# Designing a nanobody against a clostridial acyl carrier protein

The target is an acyl carrier protein from Clostridia.

Target sequence: MIFEEVRAQIAEVLAVNADEIKMNTRPIEDLNADSLDVVELSVAFERRYGLKLPEDELIDLDTVRDIVNYIERRLAAERAAVLKEMP

Starting nanobody, numbered sequentially: QVQLQESGGGLVQAGGSLRLSCKASGITASIRRNTWYRQAPGKERELVALISRNDFTYTVDSVKGRFTISRDNVQNTVYLEMNNLKPEDTAVYYCNAWTRETGEDYWGQGTQVTVSS

Predicted structure:
């Protein structure tokens, strides 16, 4: 589950209880994430999902739901690209 | 509170190496992230490297492959190992500790690194 994975990663990076993190939680505004935390999260998500997730784009996302939706869209785009290249 | 003390700066010729240390004292268990910044005369302070509590490390592109950040949790000391130094690395280097609990930054006094050509 992408939400559960995103929540766990945010909890680890920000040192908060995962139970505090909901879909409408805002990591910057509610959990005091800063730009360096976003750099760490960006790298963590890139490693987990095999995607390039620029921190510039990640920092513009407001809620956990936005992050989950962004990752889901990126994964769907990668699957679509792979299917087009299949013989 | 957290107190930080840098050491290891000095004058070195281009191509040389230095190892900076940042020793933390006080309530060090609250430290979530340590960073090294540097400030050259007339320039803004800039990030050099960071290390998080979970051993995530990051270095900026201008020093990648030359500088390494590391930590000794027993000694409460963070290191910046600087290799292949260039005159443009000349700056005052500051260590920083950031605490999640209060969102506070603690700064050392800075240590001068001078790289002569």

All structures and binding changes here are computed predictions, not measurements.

## Trial 1: L50M/S52I/F56N

In the binder's CDR2, L50 rests on target L36, S52 hydrogen-bonds to target E40, and F56 lies against target E40 and V43. In the L50M/S52I/F56N variant, the binder's predicted hold on the target is weaker. No reliable pose emerges, though losing the serine hydroxyl and the aromatic ring may contribute. The starting nanobody remains the working design.

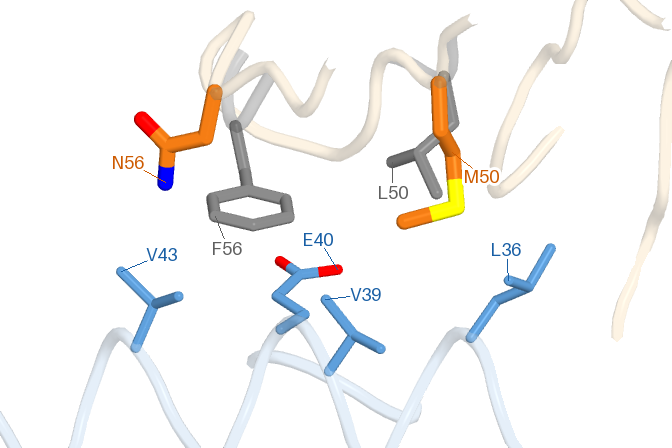
F56N and L50M on the earlier pose near target L36, E40 and V43, with old side chains gray, new ones orange and target residues blue. Each close-up shows one of several predicted models, with close polar atoms joined by dashes; the text goes by what most predictions agree on, which may be fewer bonds.

## Trial 2: R33N/N54K

Binder R33 forms salt bridges with target D34 and D37 and leans on L36, while binder N54 hydrogen-bonds to target E40. In silico, R33N/N54K should lower affinity for the target. The variant's placement is uncertain, but neutral asparagine cannot replace the charge pairing of R33, a plausible cost.

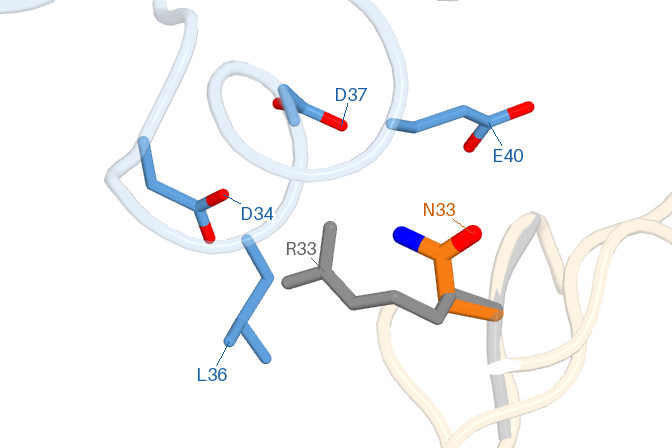
R33N overlaid on the earlier pose, beside target D34, L36, D37 and E40.

## Trial 3: R32V/F56N/R100W

Binder R32 grazes target E12, V13 and A15, and F56 covers target E40 and V43. Binder R100 pairs with target D37, rests on L14 and hydrogen-bonds to the L14 and N32 backbones. Our model suggests that R32V/F56N/R100W hinders recognition of the target. There is no dependable pose to inspect; removing arginines near an acidic surface may be partly responsible.

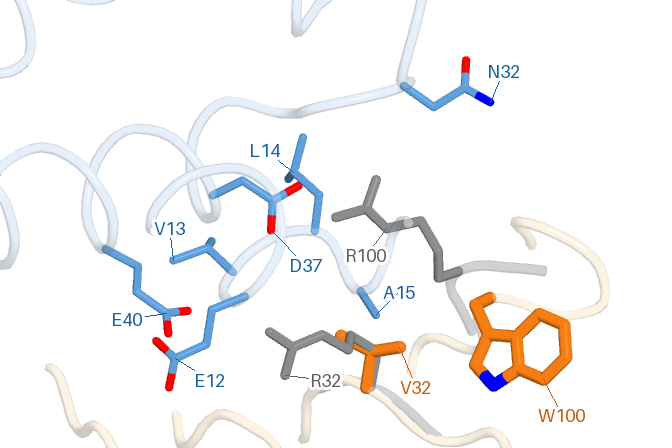
R100W and R32V on the earlier pose, near target E12 to A15, N32 and D37.

## Trial 4: R33L/T35G/N54A

Binder R33 engages target D34, L36 and D37, T35 brushes target L36, and N54 bonds to target E40. In the R33L/T35G/N54A variant, the binder's hold on the target is expected to weaken. Its contacts cannot be assigned, but none of the new side chains can hydrogen-bond or pair with an acid.

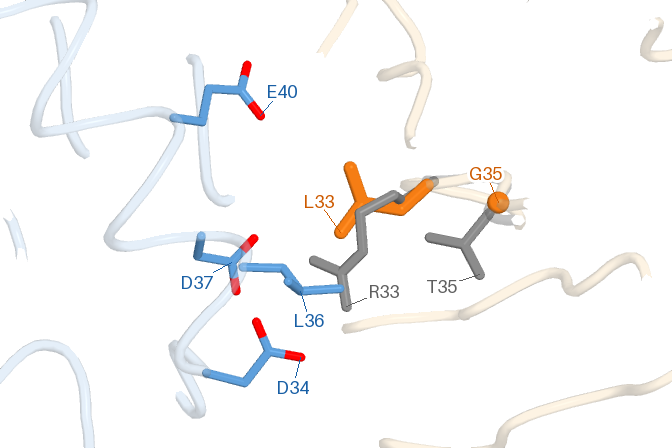
R33L and T35G on the earlier pose, with target D34, L36, D37 and E40.

## Trial 5: W98K/E101Y

In the binder's CDR3, W98 only skims target D34 and D37, and E101 has no lasting contact. In silico, W98K/E101Y should greatly raise affinity for the target, and this becomes the working design.

K98 forms a salt bridge with target D34. Y101 lies against target V16 and hydrogen-bonds to the target's N17 backbone, while its own backbone bonds to target N32. The pose shifts: binder R32 takes over target L14 and D37 from binder R100, which now bonds to the target's A15 backbone. Adding a positive charge and removing a negative one probably suits this acidic surface, although the mutations' contributions cannot be separated.

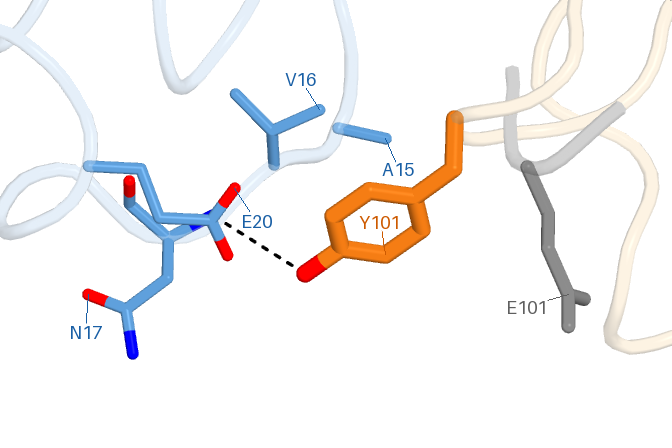
E101Y near target A15, V16, N17 and E20, with the old binder overlaid on the new pose.

## Trial 6: R33N/F56H

Binder R33 pairs with target D34 and D37 beside L36, and F56 sits on target E40 and V43. Our model suggests that R33N/F56H severely hinders recognition of the target. In a shifted pose, N33 hydrogen-bonds to target E40 and H56 to target R47, while binder S52 loses its bond to E40. The new bonds apparently do not make up for the lost salt bridges and packing.

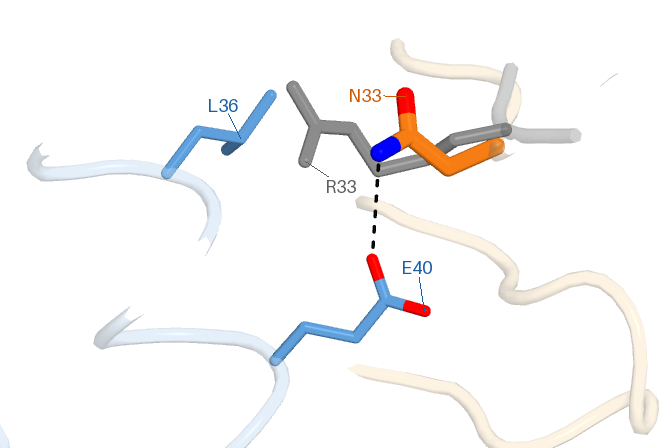
R33N near target L36 and E40, with the old binder overlaid on the new pose.

## Trial 7: N54T/T57I/G103R

In the working design, N54 touches and hydrogen-bonds to target E12; T57 and G103 make no persistent contact. In the N54T/T57I/G103R variant, the binder's predicted hold on the target is stronger, and these mutations are carried forward.

T54 stays against target E12 and hydrogen-bonds to E40. R103 bonds to target N32 and the backbones of I28 and E29, while binder I57 stays out of contact. Arginine's long reach and hydrogen-bond donors may help by extending the interface.

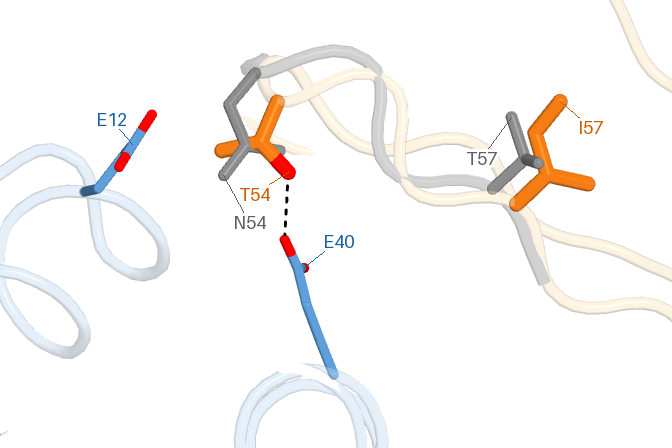
N54T and T57I with target E12 and E40.

## Trial 8: S52E/F56M/R103L

Binder S52 bonds to target E40, F56 covers target V39, E40 and V43, and R103 bonds to target I28, E29 and N32. In silico, S52E/F56M/R103L should sharply lower affinity for the target. No trustworthy pose results. Glutamate could repel target E40, and leucine cannot supply arginine's hydrogen bonds.

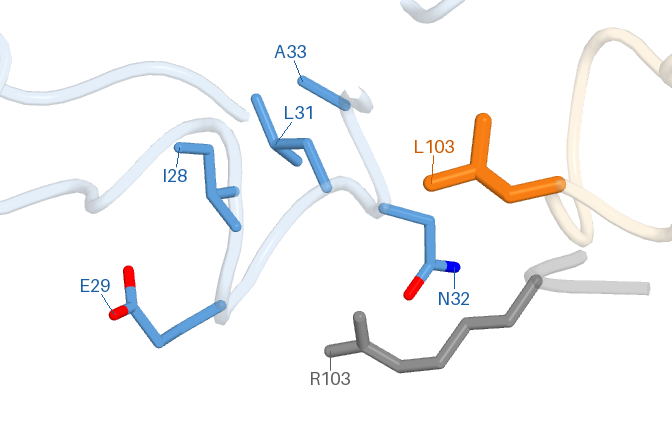
R103L on the earlier pose, near target I28, E29 and N32.

## Trial 9: R32L/T54K

Binder R32 lies along target L14 and A15 and pairs with D37; T54 contacts target E12 and E40. Our model suggests that R32L/T54K strongly hinders recognition of the target. L32 merely grazes target V13 and A15, and some CDR3 contacts disappear. Binder K54 and R53 gain salt bridges to target E12, which suggests that charge pairing there does not compensate for losses elsewhere.

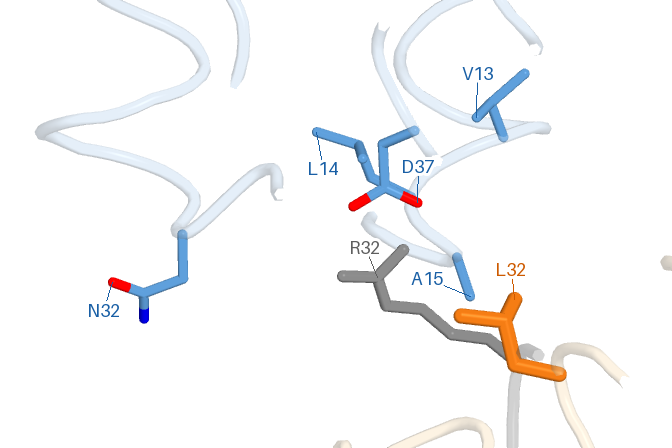
R32L with target V13, L14, A15, N32 and D37.

## Trial 10: Y58L/T99V/T102S

Binder Y58 brushes target V39, T99 has no stable contact, and T102 skims target N32. In the Y58L/T99V/T102S variant, the binder's computed hold on the target is stronger, making it the working design. The new residues touch as little as the old ones, and binder L47 leaves target L36. The contacts do not explain the gain.

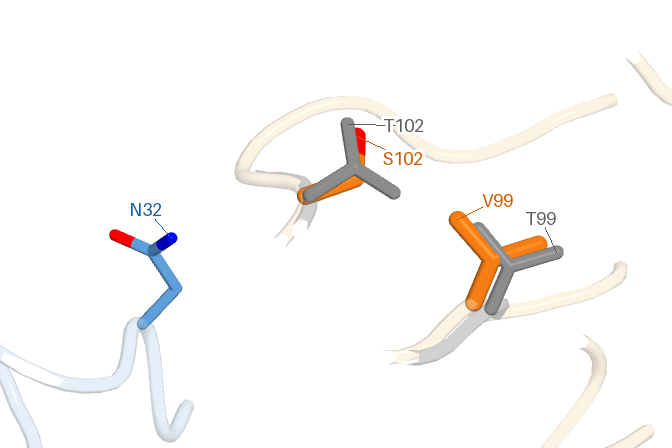
T102S and T99V with target N32.

## Trial 11: R32K/S52N

Binder R32 spans target L14, A15 and D37, and S52 hydrogen-bonds to target E40. In silico, R32K/S52N should lower affinity substantially. K32 keeps target L14 and the D37 salt bridge but loses A15. N52 still bonds to target E40, which gains a salt bridge from binder R33 and loses its bond to binder T54. Side-chain shape may therefore matter here as well as charge and polarity.

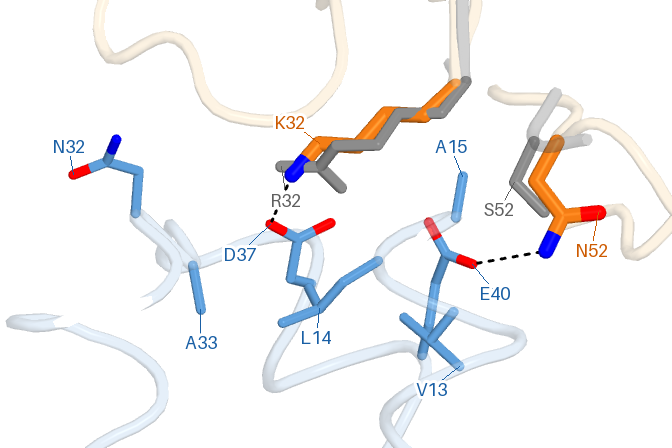
R32K and S52N near target L14, A15, D37 and E40.

## Trial 12: R33K/Y101F/S102I

Binder R33 engages target D34, L36 and D37. Y101 rests on target V16 and E20, hydrogen-bonding to E20 and, through its backbone, to N32, which binder S102 grazes. Our model suggests that R33K/Y101F/S102I greatly impairs recognition of the target.

K33 retains the salt bridges but leaves target L36, F101 keeps only target V16, and I102 remains peripheral. The missing tyrosine hydroxyl and arginine packing are likely costs.

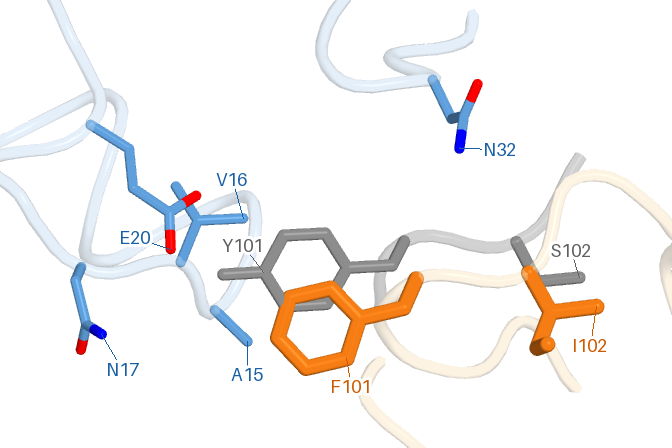
Y101F and S102I near target V16, E20 and N32.

## Trial 13: R33P/L50I/F56W

Binder R33 and L50 both touch target L36, R33 also pairs with target D34 and D37, and F56 covers target E40 and V43. In the R33P/L50I/F56W variant, the binder's modelled hold is far weaker. The complex cannot be placed reliably. Proline removes the charge and may distort CDR1, while tryptophan could crowd the target's helix.

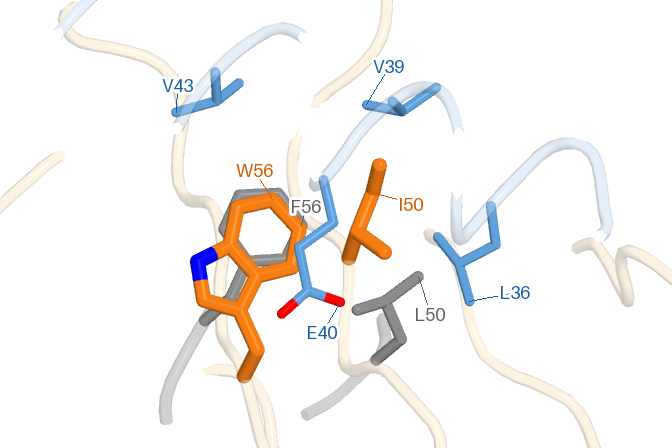
F56W and L50I on the earlier pose, with target L36, V39, E40 and V43.

## Trial 14: R33F/L50M/R100M

Binder R33 pairs with target D34 and D37, L50 meets target L36, and R100 rests on target A15. In silico, R33F/L50M/R100M should markedly lower affinity for the target. The methionines keep their predecessors' contacts. F33 lies against target D34, L36 and D37 without salt bridges, and covering these acids with an uncharged ring is probably unfavorable.

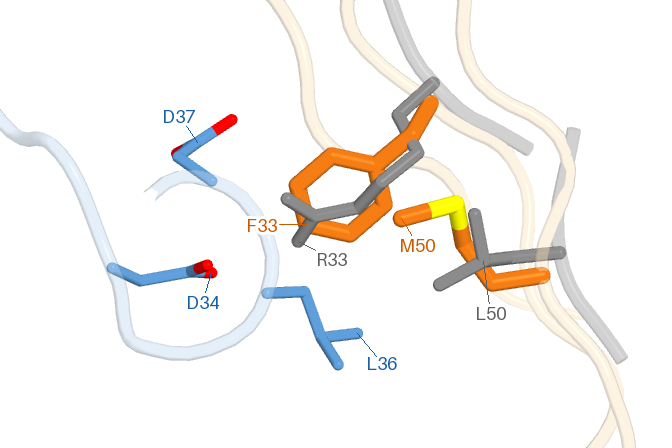
R33F and L50M with target D34, L36 and D37.

## Trial 15: R32K/F56Y/R103I

Binder R32 contacts target L14, A15 and D37, F56 covers target E40 and V43, and R103 bonds to target E29 and N32. Our model suggests that R32K/F56Y/R103I hinders recognition of the target. Y56 preserves the ring's packing, but K32 again loses target A15, and I103 only brushes target N32. New bonds from binder R53 to target E12 may soften these losses.

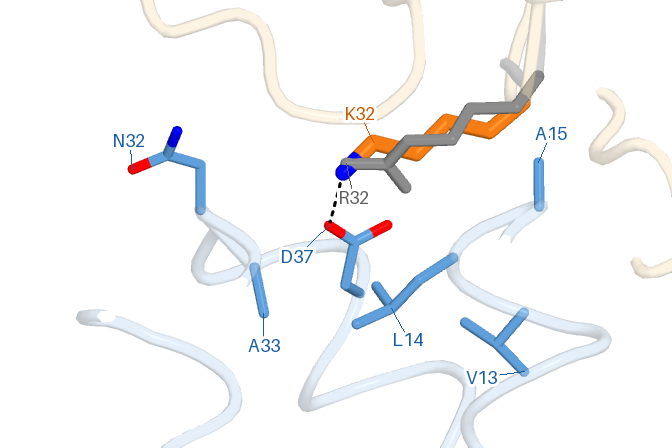
R32K near target L14, A15, N32 and D37.

## Trial 16: R33K/Y101H/S102A

Binder R33 meets target D34, L36 and D37, Y101 engages target V16, E20 and N32, and S102 skims target N32. In the R33K/Y101H/S102A variant, the binder's predicted hold is weaker. K33 again loses target L36, and A102 makes little contact. H101 loses target E20 but keeps V16 and the backbone bond to N32, perhaps explaining why the drop is smaller than in trial 12.

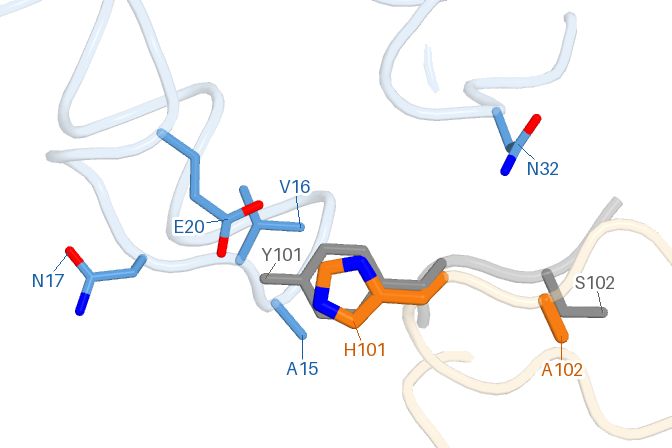
Y101H and S102A near target V16, E20 and N32.

## The resulting design

The best design comes from trial 10 and combines W98K/E101Y, N54T/T57I/G103R and Y58L/T99V/T102S. It is predicted to bind far better than the start, with a confidently modelled interface.

Final sequence: QVQLQESGGGLVQAGGSLRLSCKASGITASIRRNTWYRQAPGKERELVALISRTDFILTVDSVKGRFTISRDNVQNTVYLEMNNLKPEDTAVYYCNAKVRYSREDYWGQGTQVTVSS

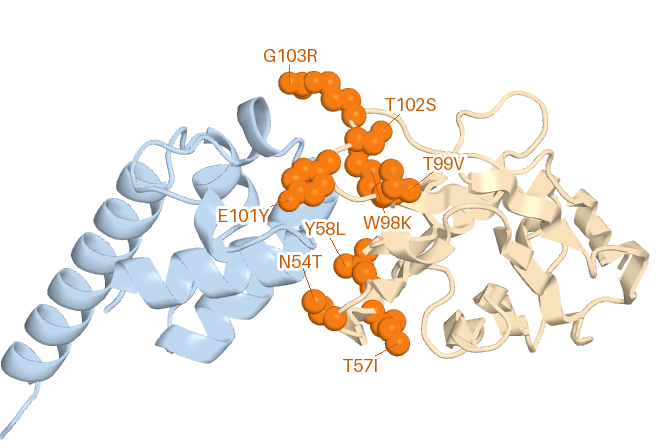
The final complex, with the target pale blue, the binder pale orange and side chains that differ from the start as orange spheres.

## What this target wants from a binder

The predictions favor positive charge at target D34 and D37, supplied by binder R32, R33 and K98. Arginine appears preferable to lysine at 32 and 33, where it also packs against target A15 and L36, respectively.

In CDR2, they favor hydrophobic L50 against target L36, small hydroxyl-bearing S52 and T54 at target E40, and aromatic F56 over target E40 and V43. In CDR3, R100 rests on target A15, Y101 offers a ring to target V16 and a hydroxyl to E20, and R103 donates hydrogen bonds to target N32 and the E29 backbone.

They disfavor variants that replace binder R32 or R33, enlarge S52, change Y101, or put a hydrophobic side chain at 103. Every trial combines mutations, so these preferences for single positions remain inferences.